# Tuning an antibody Fv against a FeoA family protein

The target was a FeoA family protein from Methanomicrobiaceae.

Target sequence: MKKKLSEMDFGDYGTVCEISSNKSGLRALGVREGKTLTMVTKQPVKGPVVVMLGEVEVAMGLEMADSVFVECS

Starting Fv, with VH and VL each numbered sequentially: VH: EVQLVQSGAEVKEPGSSVKVSCKASGGTSSKSVFSWVRQAPGQGLEWMGVIFVRPGLINYAQKFQGRVTITADESTTTVYMELSSLRSDDTALYYCARANQIKDEDGDSHIIFDPWGQGTLVTVSS VL: AIRMTQSPSSLSASVGDRVTITCRASQSIDDGLNWYQQKPGKAPKVLIYGASNLESGVPSRFSGSGSGTDFTLTISRLQPEDFATYYCQQYRTLSWSFGGGTKVEIK

The predicted pose of the binder on its target:
């Protein structure tokens, strides 16, 4: 099931399938198509969104998270 | 409601290992997240690690890195914590707890430990 | 890991007193802090989540405040059932961590 990263809940995981904008910023964080991630903290009104990419914890704002699409498992 | 039932008390020799079980019941899903927390007699709570059962994501407190192993068996809804190379200061009550999302009035999400298991006393003899 | 420094480590108080407990994080954790109460022989119970949100069923005499690095738990009028140990806990960043605890004892 495809979701925006900003729409995932605590404990959801999946594979990045599309990035609609902010590609340079997201690549700098290690977020790109084919990466798997797990939602470890989210505040959907205030932000931030925090995910695990492998062993690395990555935080981003809601605007950036809205640009990331995940095929959730 | 989710309930966490832990294995019974254990007495161990120094240098050995202990494996404590925590069985979850009452609607646990594959997205469940569990932590282990210990408490030495008369001391505070000490976080040991977490497992996100799927996708199998694990994070350990640095103090226990290399000695602790957290695993899960989805078929039995059981989470395990194994601590190796035991020494007397590992004598403690070992809790499992579910990490659970809770929403505030503004709709933002927070993470709490609820529920907790009853605790498993591990005594390392001297 | 984020170190949580809780103060005081213990205090003595009378029924009816106003009690204040503090927790300081070694770096900003935004509002990613919970407060737990633990009575002897029992598992901890969440009181306050996200720095200031009162858990369901918790009396309104409990309140939490703070953001960033400095946090406070307040009990406005201490009751006999409030004599317990209180812990702060951060969940903003893995590895998660607890403060050292504050034991509230009868004076």
């Amino acid at each position: 099931m495809k979701k925006k990263l900003s729409e995932m809940d605590f404990g959801d995981y999946g594979t990045v399938c599309e990035i609609s904008s902010n590609k340079s910023g997201l690549r700098a964080l290690g977020v790109r198509e084919g990466k798997t991630l797990t939602m470890v903290t989210k505040q959907p009104v205030k932000g931030p969104v925090v995910v695990m990419l492998g062993e690395v914890e990555v935080a981003m704002g809601l605007e950036m998270a809205d640009s990331v699409f995940v095929e959730c498992s | 409601e989710v309930q966490l039932v832990q294995s019974g008390a254990e007495v161990k020799e120094p240098g050995s290992s202990v494996k404590v079980s925590c069985k979850a019941s009452g609607g646990t899903s594959s997205k469940s997240v569990f932590s282990w927390v210990r408490q030495a007699p008369g001391q505070g709570l000490e976080w040991m690690g977490v497992i996100f059962v799927r996708p199998g994501l694990i994070n350990y407190a640095q103090k226990f890195q290399g000695r602790v192993t957290i695993t899960a068996d989805e078929s039995t809804t059981t989470v395990y914590m194994e601590l190796s190379s035991l020494r007397s200061d590992d004598t403690a009550l070992y809790y499992c707890a579910r990490a659970n999302q809770i929403k505030d009035e503004d709709g933002d999400s927070h993470i709490i430990f609820d529920p907790w298991g009853q605790g498993t006393l591990v005594t390392v003899s001297s | 890991a984020i170190r949580m420094t809780q103060s005081p480590s213990s205090l003595s108080a009378s029924v009816g007193d106003r009690v204040t407990i503090t927790c300081r994080a070694s770096q900003s954790i935004d509002d990613g802090l919970n407060w737990y109460q633990q009575k002897p022989g029992k598992a901890p119970k969440v009181l306050i989540y996200g720095a200031s949100n009162l858990e369901s069923g918790v009396p309104s005499r409990f309140s939490g405040s703070g953001s960033g690095t400095d946090f406070t738990l307040t009990i406005s009028r201490l009751q006999p059932e409030d004599f317990a140990t209180y812990y702060c806990q951060q969940y903003r960043t893995l590895s998660w961590s607890f403060g050292g605890g504050t034991k509230v004892e009868i004076k």

All structures and outcomes here were computed, and none was confirmed by experiment.

## 1. VH Phe52 to Glu and Arg54 to Val

Both swaps fell in CDR-H2, where Phe52 rested against target Phe10, Gly11, Thr38 and Val40, and Arg54 lay against target Tyr13. The variant ranked worse than the parent sequence, at this point the starting Fv, and was dropped.

No reliable pose emerged. A carboxylate probably suited this largely nonpolar patch poorly, and valine may have been too short to reach Tyr13, but the two effects could not be separated.

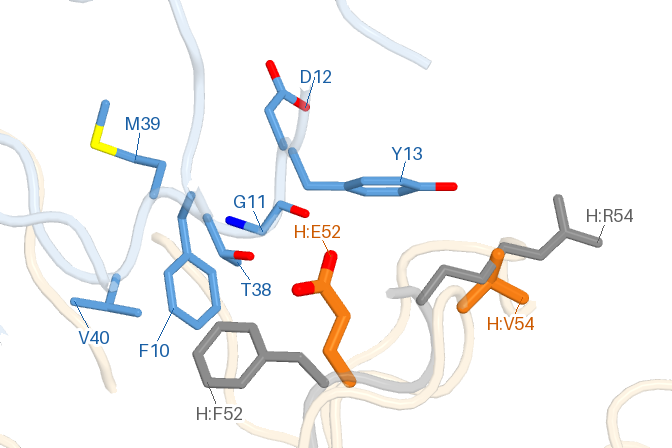
VH Phe52 to Glu and Arg54 to Val, laid onto the parent's pose near target Phe10, Tyr13, Thr38 and Val40, with old side chains in gray, new ones in orange and target residues in blue. Throughout, dashed lines are the polar contacts of just the one model drawn; only those that persist from model to model count as bonds in the text.

## 2. VH Ile111 to Ala

Ile111 in CDR-H3 was one of several binder residues surrounding target Phe10. Shortening it to alanine was predicted to be damaging, so isoleucine stayed.

The complex could no longer be modelled with confidence. Because this was a lone swap, it suggested that the position needed nonpolar bulk against the target's aromatic ring.

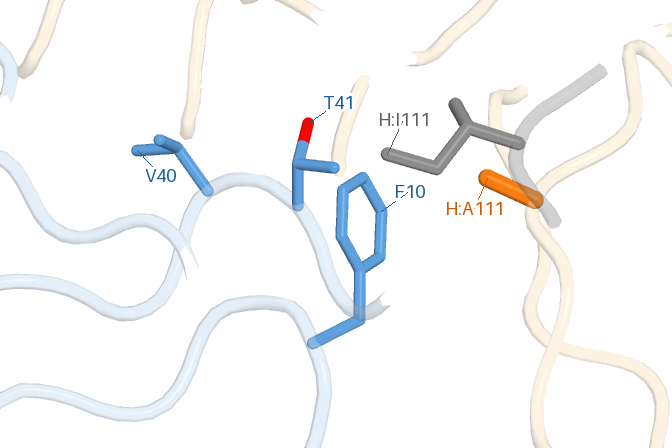
VH Ile111 to Ala, with target Phe10, Val40 and Thr41.

## 3. VL Asp30 to Glu

Asp30 in CDR-L1 only grazed target Pro48. With glutamate in its place, predicted binding was essentially unchanged, and the parent sequence was retained.

Glu30 made the same faint contact. Lengthening an acid by a methylene apparently offered little to a nonpolar proline ring.

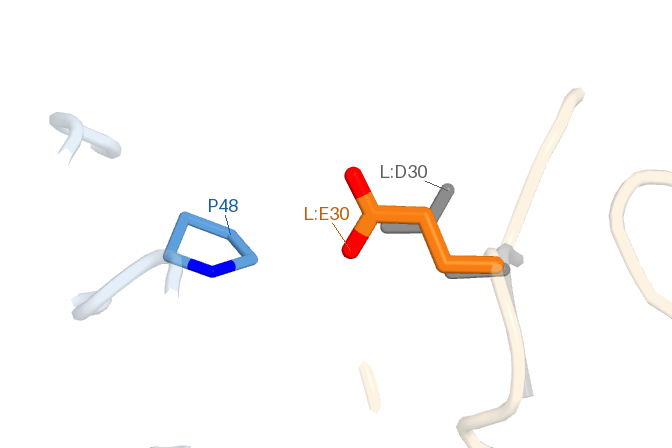
VL Asp30 to Glu, with target Pro48.

## 4. VH Asp106 to Tyr and Ile111 to Thr

In CDR-H3, Asp106 brushed target Val45, while Ile111 leaned on target Phe10. The calculation disfavored this pair, and neither swap was kept.

The variant's placement was uncertain. Threonine keeps isoleucine's branching but is smaller and more polar, so poorer cover for Phe10 would fit the alanine result. Tyr106 may also have contributed.

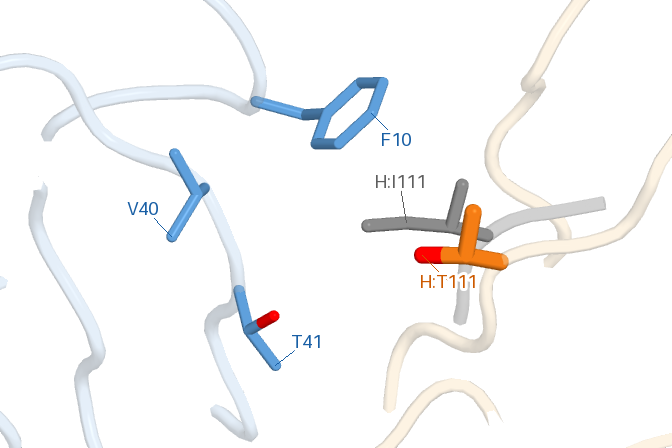
VH Ile111 to Thr, with target Phe10, Val40 and Thr41.

## 5. VH Asp106 to Leu and Ser109 to Pro, VL Thr93 to Ser

All three original residues made marginal contacts: VH Asp106 with target Val45, VH Ser109 with target Lys42, Gln43 and Pro44, and VL Thr93 in CDR-L3 with target Glu57. The combination was predicted to be tolerated, without a gain, and was not carried forward.

Leu106 had no consistent partner, Pro109 skimmed Lys42, and Ser93 formed a hydrogen bond to Glu57. Elsewhere, VL Asp30 settled against target Gln43, while VH Asp108 lost its contacts with Gln43 and Val45. Gains and losses may have cancelled.

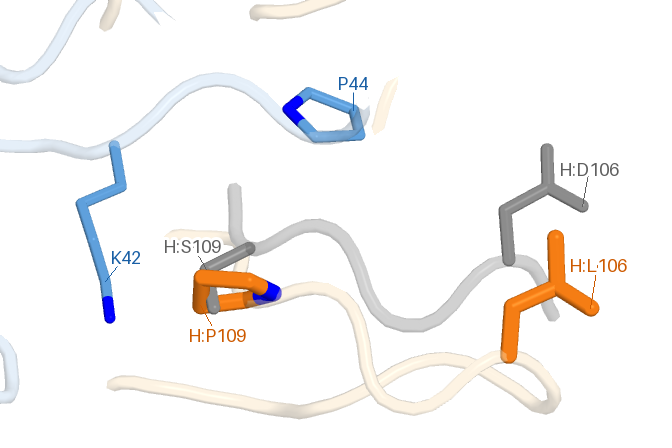
VH Ser109 to Pro and Asp106 to Leu, with target Lys42 and Pro44.

## 6. VH Phe52 to Tyr and Ser109 to Asp

Phe52 covered target Phe10, Gly11, Thr38 and Val40, whereas Ser109 sat loosely beside target Lys42 to Pro44. Predicted binding was reduced, leaving the parent sequence in place.

The modelling gave no trustworthy arrangement. Tyrosine adds only a hydroxyl, but that group may have lacked room or a polar partner. The new charge at position 109 was another possible cause.

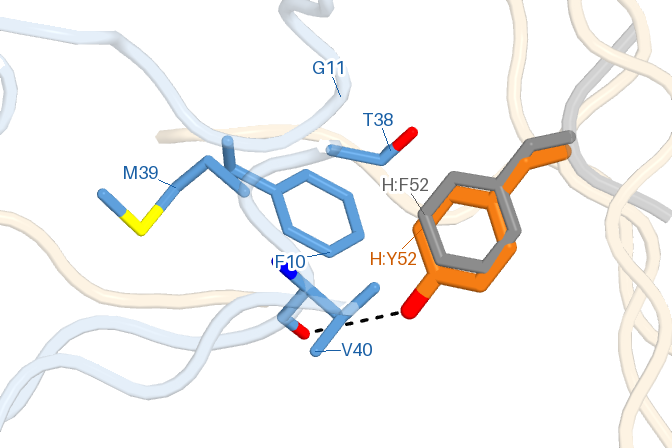
VH Phe52 to Tyr, with target Phe10, Gly11, Thr38 and Val40.

## 7. VH Leu57 to Phe and Ser109 to Glu

Leu57 in CDR-H2 nestled against target Thr38 and Met52, and Ser109 lightly touched the target's Lys42 to Pro44 stretch. The modelled interaction got weaker, and the variant was set aside.

Its pose was too uncertain to read contacts from. A rigid ring may have fitted less well than leucine on these strand residues. Alternatively, an acid at position 109 may have been unwelcome, since the previous variant also carried one.

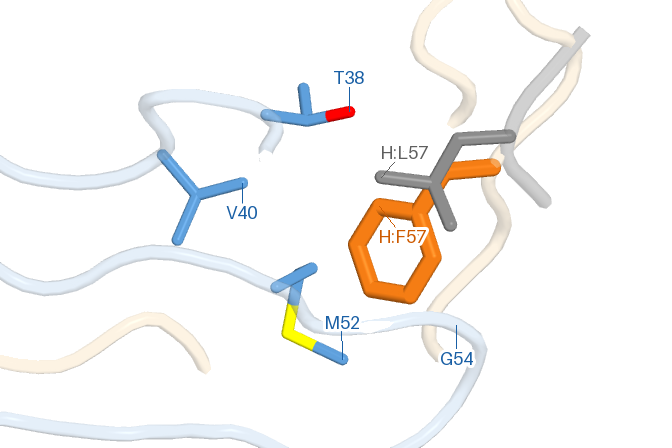
VH Leu57 to Phe, with target Thr38, Val40, Met52 and Gly54.

## 8. VH Asn100 to Val and Asp104 to Asn, VL Arg92 to Leu

In CDR-H3, Asn100 grazed target Phe10 and Asp104 had no lasting target contact. Arg92 in CDR-L3 lay loosely near target Thr41, Pro48, Val50, Glu57 and Ala59. Together the swaps were predicted to be advantageous, and this variant became the parent sequence.

Val100 and Asn104 engaged the target no more than their predecessors, while the backbone of Leu92 formed a hydrogen bond to Thr41. VH Asp108 lost contact with target Gln43 and its hydrogen bonds to the backbone of target Val45 and Lys46. Leucine plausibly suited its mostly nonpolar surroundings better than arginine, although no swap was tested alone.

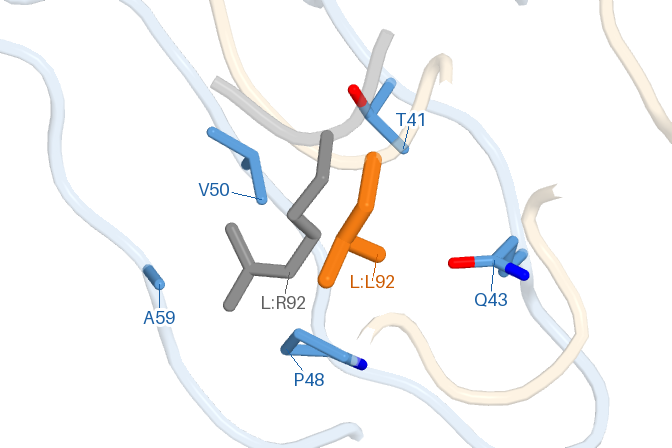
VL Arg92 to Leu, with target Thr41, Gln43, Pro48, Val50 and Ala59.

## 9. VH Asp108 to Glu and Ile111 to Thr, VL Leu94 to Gln

VH Asp108 now only brushed target Val45, and VH Ile111 still met target Phe10. VL Leu94 in CDR-L3 pressed against target Val40 and used its backbone to hydrogen-bond to target Glu57. The variant ranked far worse and was discarded.

No dependable pose was found. Making two nonpolar contact residues polar at once probably explained the large drop, though the share of each swap, including Glu108, remained unknown.

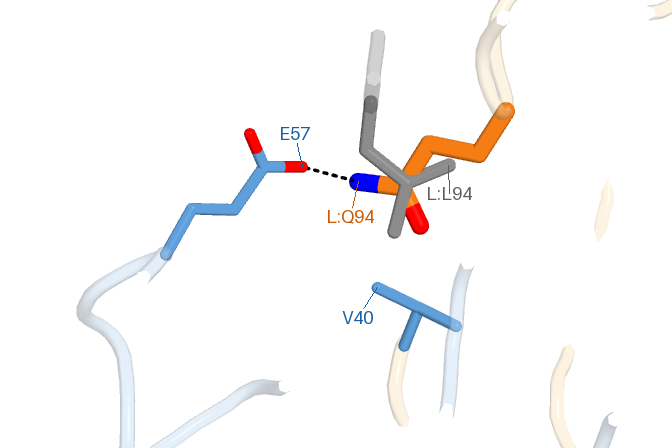
VL Leu94 to Gln, with target Val40 and Glu57.

## 10. VL Asp30 to Phe

In the parent sequence, Asp30 made glancing contact with target Gln43, Gly47 and Pro48. Phenylalanine improved predicted binding and was adopted.

The ring lay across target Gln43, Lys46, Gly47 and Pro48. Target Gln43 also gained a hydrogen bond from the VL Gly32 backbone and contact with VL Leu92, and VH Asp108 met target Pro44. In exchange, VL Leu92 lost its bond to target Thr41, VH Phe52 left target Val40, and VH Ser109 left target Lys42. Since glutamate had made no difference here, the benefit probably came from a broad nonpolar face rather than length alone.

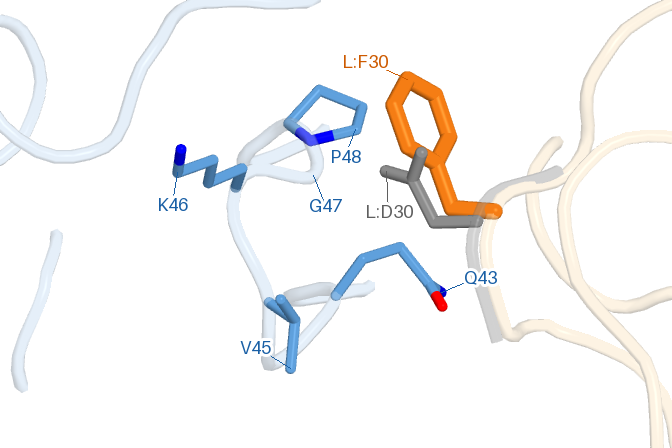
VL Asp30 to Phe, with target Gln43, Lys46, Gly47 and Pro48.

## 11. VH Asp108 to Gln and VL Asp31 to Leu

VH Asp108 rested on target Pro44. VL Asp31 in CDR-L1 had originally formed a hydrogen bond to target Gln43 and a salt bridge with target Lys46, but by now only skirted Gln43, Pro44 and Val45. The calculation favored the variant, which became the parent sequence.

Gln108 stayed on Pro44, and Leu31 joined it there while hydrogen-bonding to Gln43 through its backbone. VL Leu92 lost contact with target Pro48. Replacing two acids near a proline may have made that surface easier to bury, but neither swap could be credited alone.

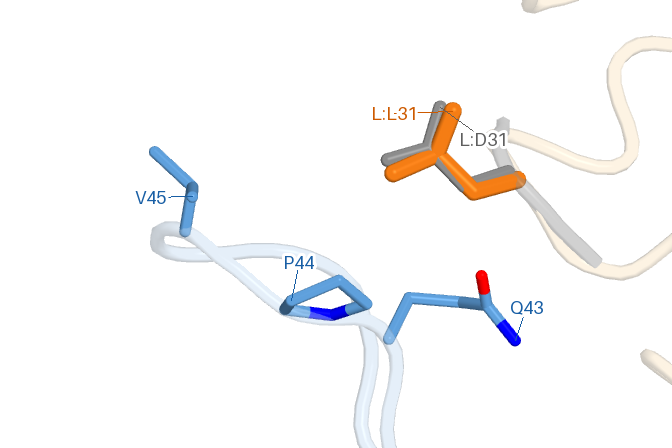
VL Asp31 to Leu, with target Gln43, Pro44 and Val45.

## 12. VL Ile29 to Val and Thr93 to Ser

Ile29 in CDR-L1 had slight contact with target Gln43, and Thr93 sat against target Glu57. The modelled interaction got stronger, so both swaps were carried forward.

Val29 remained peripheral, while Ser93 formed a hydrogen bond to Glu57. That bond was a plausible contributor, but it had also appeared in variant 5 without a net gain. Its value may have depended on the accompanying swaps, or Val29 may have helped indirectly.

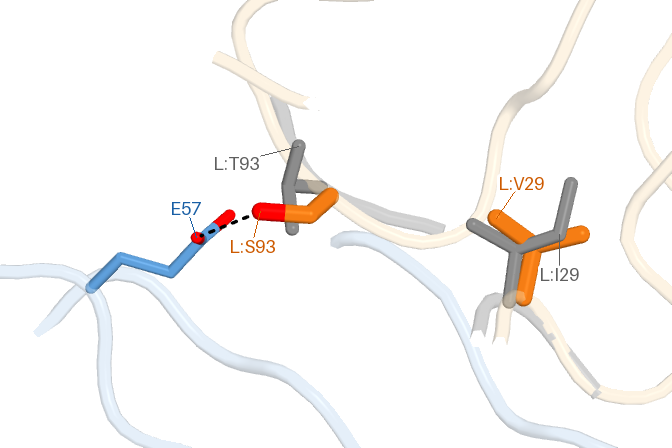
VL Thr93 to Ser and Ile29 to Val, with target Glu57.

## 13. VL Leu31 to Phe and Ser95 to Pro

Leu31 lay against target Pro44, with its backbone bonded to target Gln43. Ser95 in CDR-L3 had no persistent target contact. This variant ranked better and took over as the parent sequence.

Phe31 preserved both interactions, Pro95 stayed clear of the target, and VL Leu94 lost contact with target Val40. These contacts did not explain the gain. An aromatic ring may have fitted Pro44 better, or Pro95 may have stiffened its loop.

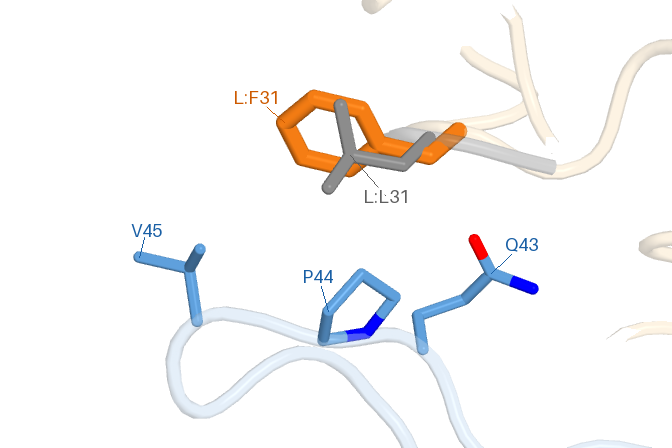
VL Leu31 to Phe, with target Gln43, Pro44 and Val45.

## 14. VH Gln108 to Tyr

Gln108 in CDR-H3 rested against target Pro44. Tyrosine was predicted to be damaging, and glutamine was kept.

Tyr108 spread across target Lys42, Gln43 and Pro44, and VH Ser109 gained contact with target Thr41 and backbone hydrogen bonds to Thr41 and Lys42. However, VH Gln101 lost its packing against target Asp9, and VH His110 left Pro44. The larger ring may have shifted CDR-H3 into a less favorable position despite the added contacts.

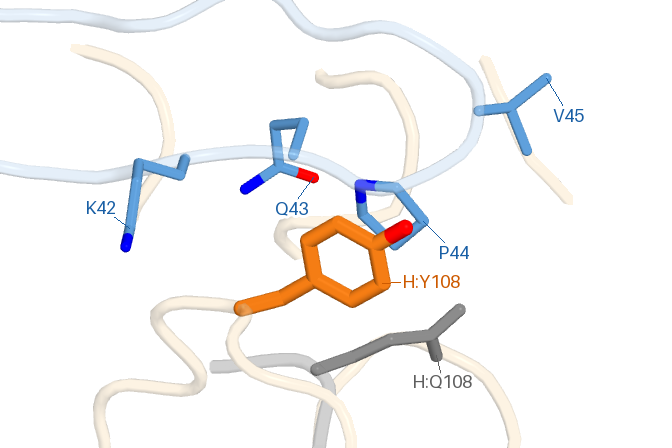
VH Gln108 to Tyr, with target Lys42, Gln43, Pro44 and Val45.

## 15. VL Phe30 to Tyr and Gly32 to Leu

In CDR-L1, Phe30 covered target Gln43 and Pro48, and the Gly32 backbone hydrogen-bonded to Gln43. Predicted binding was reduced, so the parent sequence stood.

Tyr30 kept the same partners, while Leu32 contacted target Lys42 and Gln43 without the backbone bond. VL Phe31 left target Pro44, and VL Leu92 left Gln43. Elsewhere, VH Phe52 and VL Leu94 regained target Val40, and the VL Tyr91 backbone bonded to target Thr41. A side chain at position 32 may have hindered the loop's close approach, though Tyr30 could not be excluded as a cause.

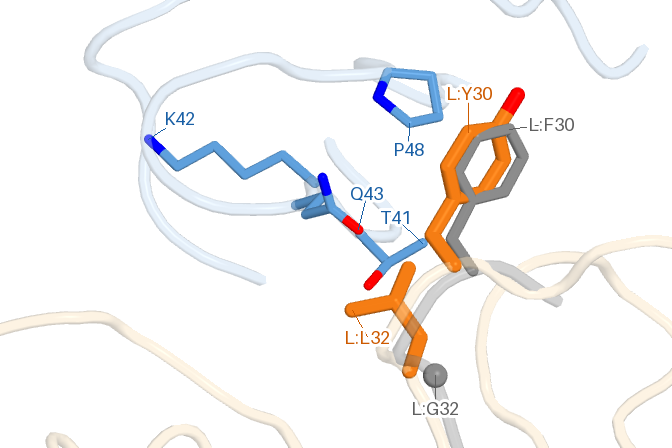
VL Phe30 to Tyr and Gly32 to Leu, with target Thr41, Lys42, Gln43 and Pro48.

## What the predictions favor

Variant 13 was the best design overall. It ranked far better than the starting Fv and had a confidently predicted interface. It carried VH Val100, Asn104 and Gln108, and VL Val29, Phe30, Phe31, Leu92, Ser93 and Pro95.

Final Fv sequence: VH: EVQLVQSGAEVKEPGSSVKVSCKASGGTSSKSVFSWVRQAPGQGLEWMGVIFVRPGLINYAQKFQGRVTITADESTTTVYMELSSLRSDDTALYYCARAVQIKNEDGQSHIIFDPWGQGTLVTVSS VL: AIRMTQSPSSLSASVGDRVTITCRASQSVFFGLNWYQQKPGKAPKVLIYGASNLESGVPSRFSGSGSGTDFTLTISRLQPEDFATYYCQQYLSLPWSFGGGTKVEIK

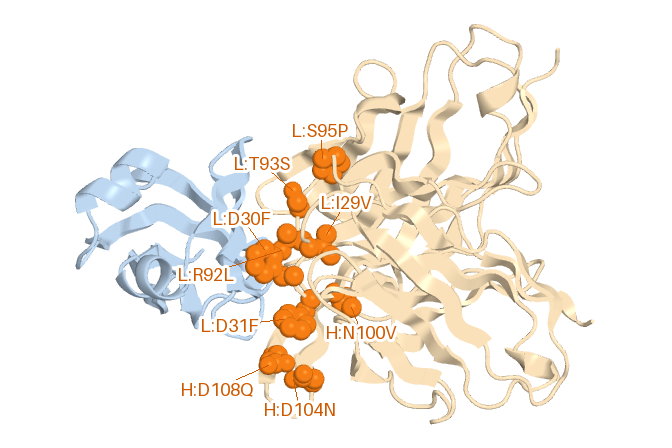
The whole final complex, with the target in pale blue, the binder in pale orange and side chains that differ from the start as orange spheres.

The predictions favored a nonpolar enclosure for target Phe10, built from VH Val33, Phe52, Ala99 and Ile111 and VL Trp96. Around it, VH Lys31 paired with target Asp12, VH Gln101 hydrogen-bonded to target Asp9 and the Phe10 backbone, and VH Arg54 and Pro55 covered target Tyr13. Leucines at VH 57 and VL 94 met target Met52. Of these positions, only VH 111 was tested alone.

Along target Gln43 to Pro48, the calculation preferred uncharged side chains, most clearly phenylalanine at VL 30. Phenylalanine at VL 31, leucine at VL 92 and glutamine at VH 108 arrived in favored combinations. Backbone hydrogen bonds from VL Phe31 and Gly32 held target Gln43, while the VL Ser93 hydroxyl and Leu94 backbone engaged target Glu57.

The predictions argued most directly against shrinking VH Ile111 or placing tyrosine at VH 108. With less certainty, because the swaps came in groups, they also disfavored polar replacements for VH Phe52, VH Ile111 and VL Leu94, a ring at VH 57, acids at VH 109 and bulk at VL 32.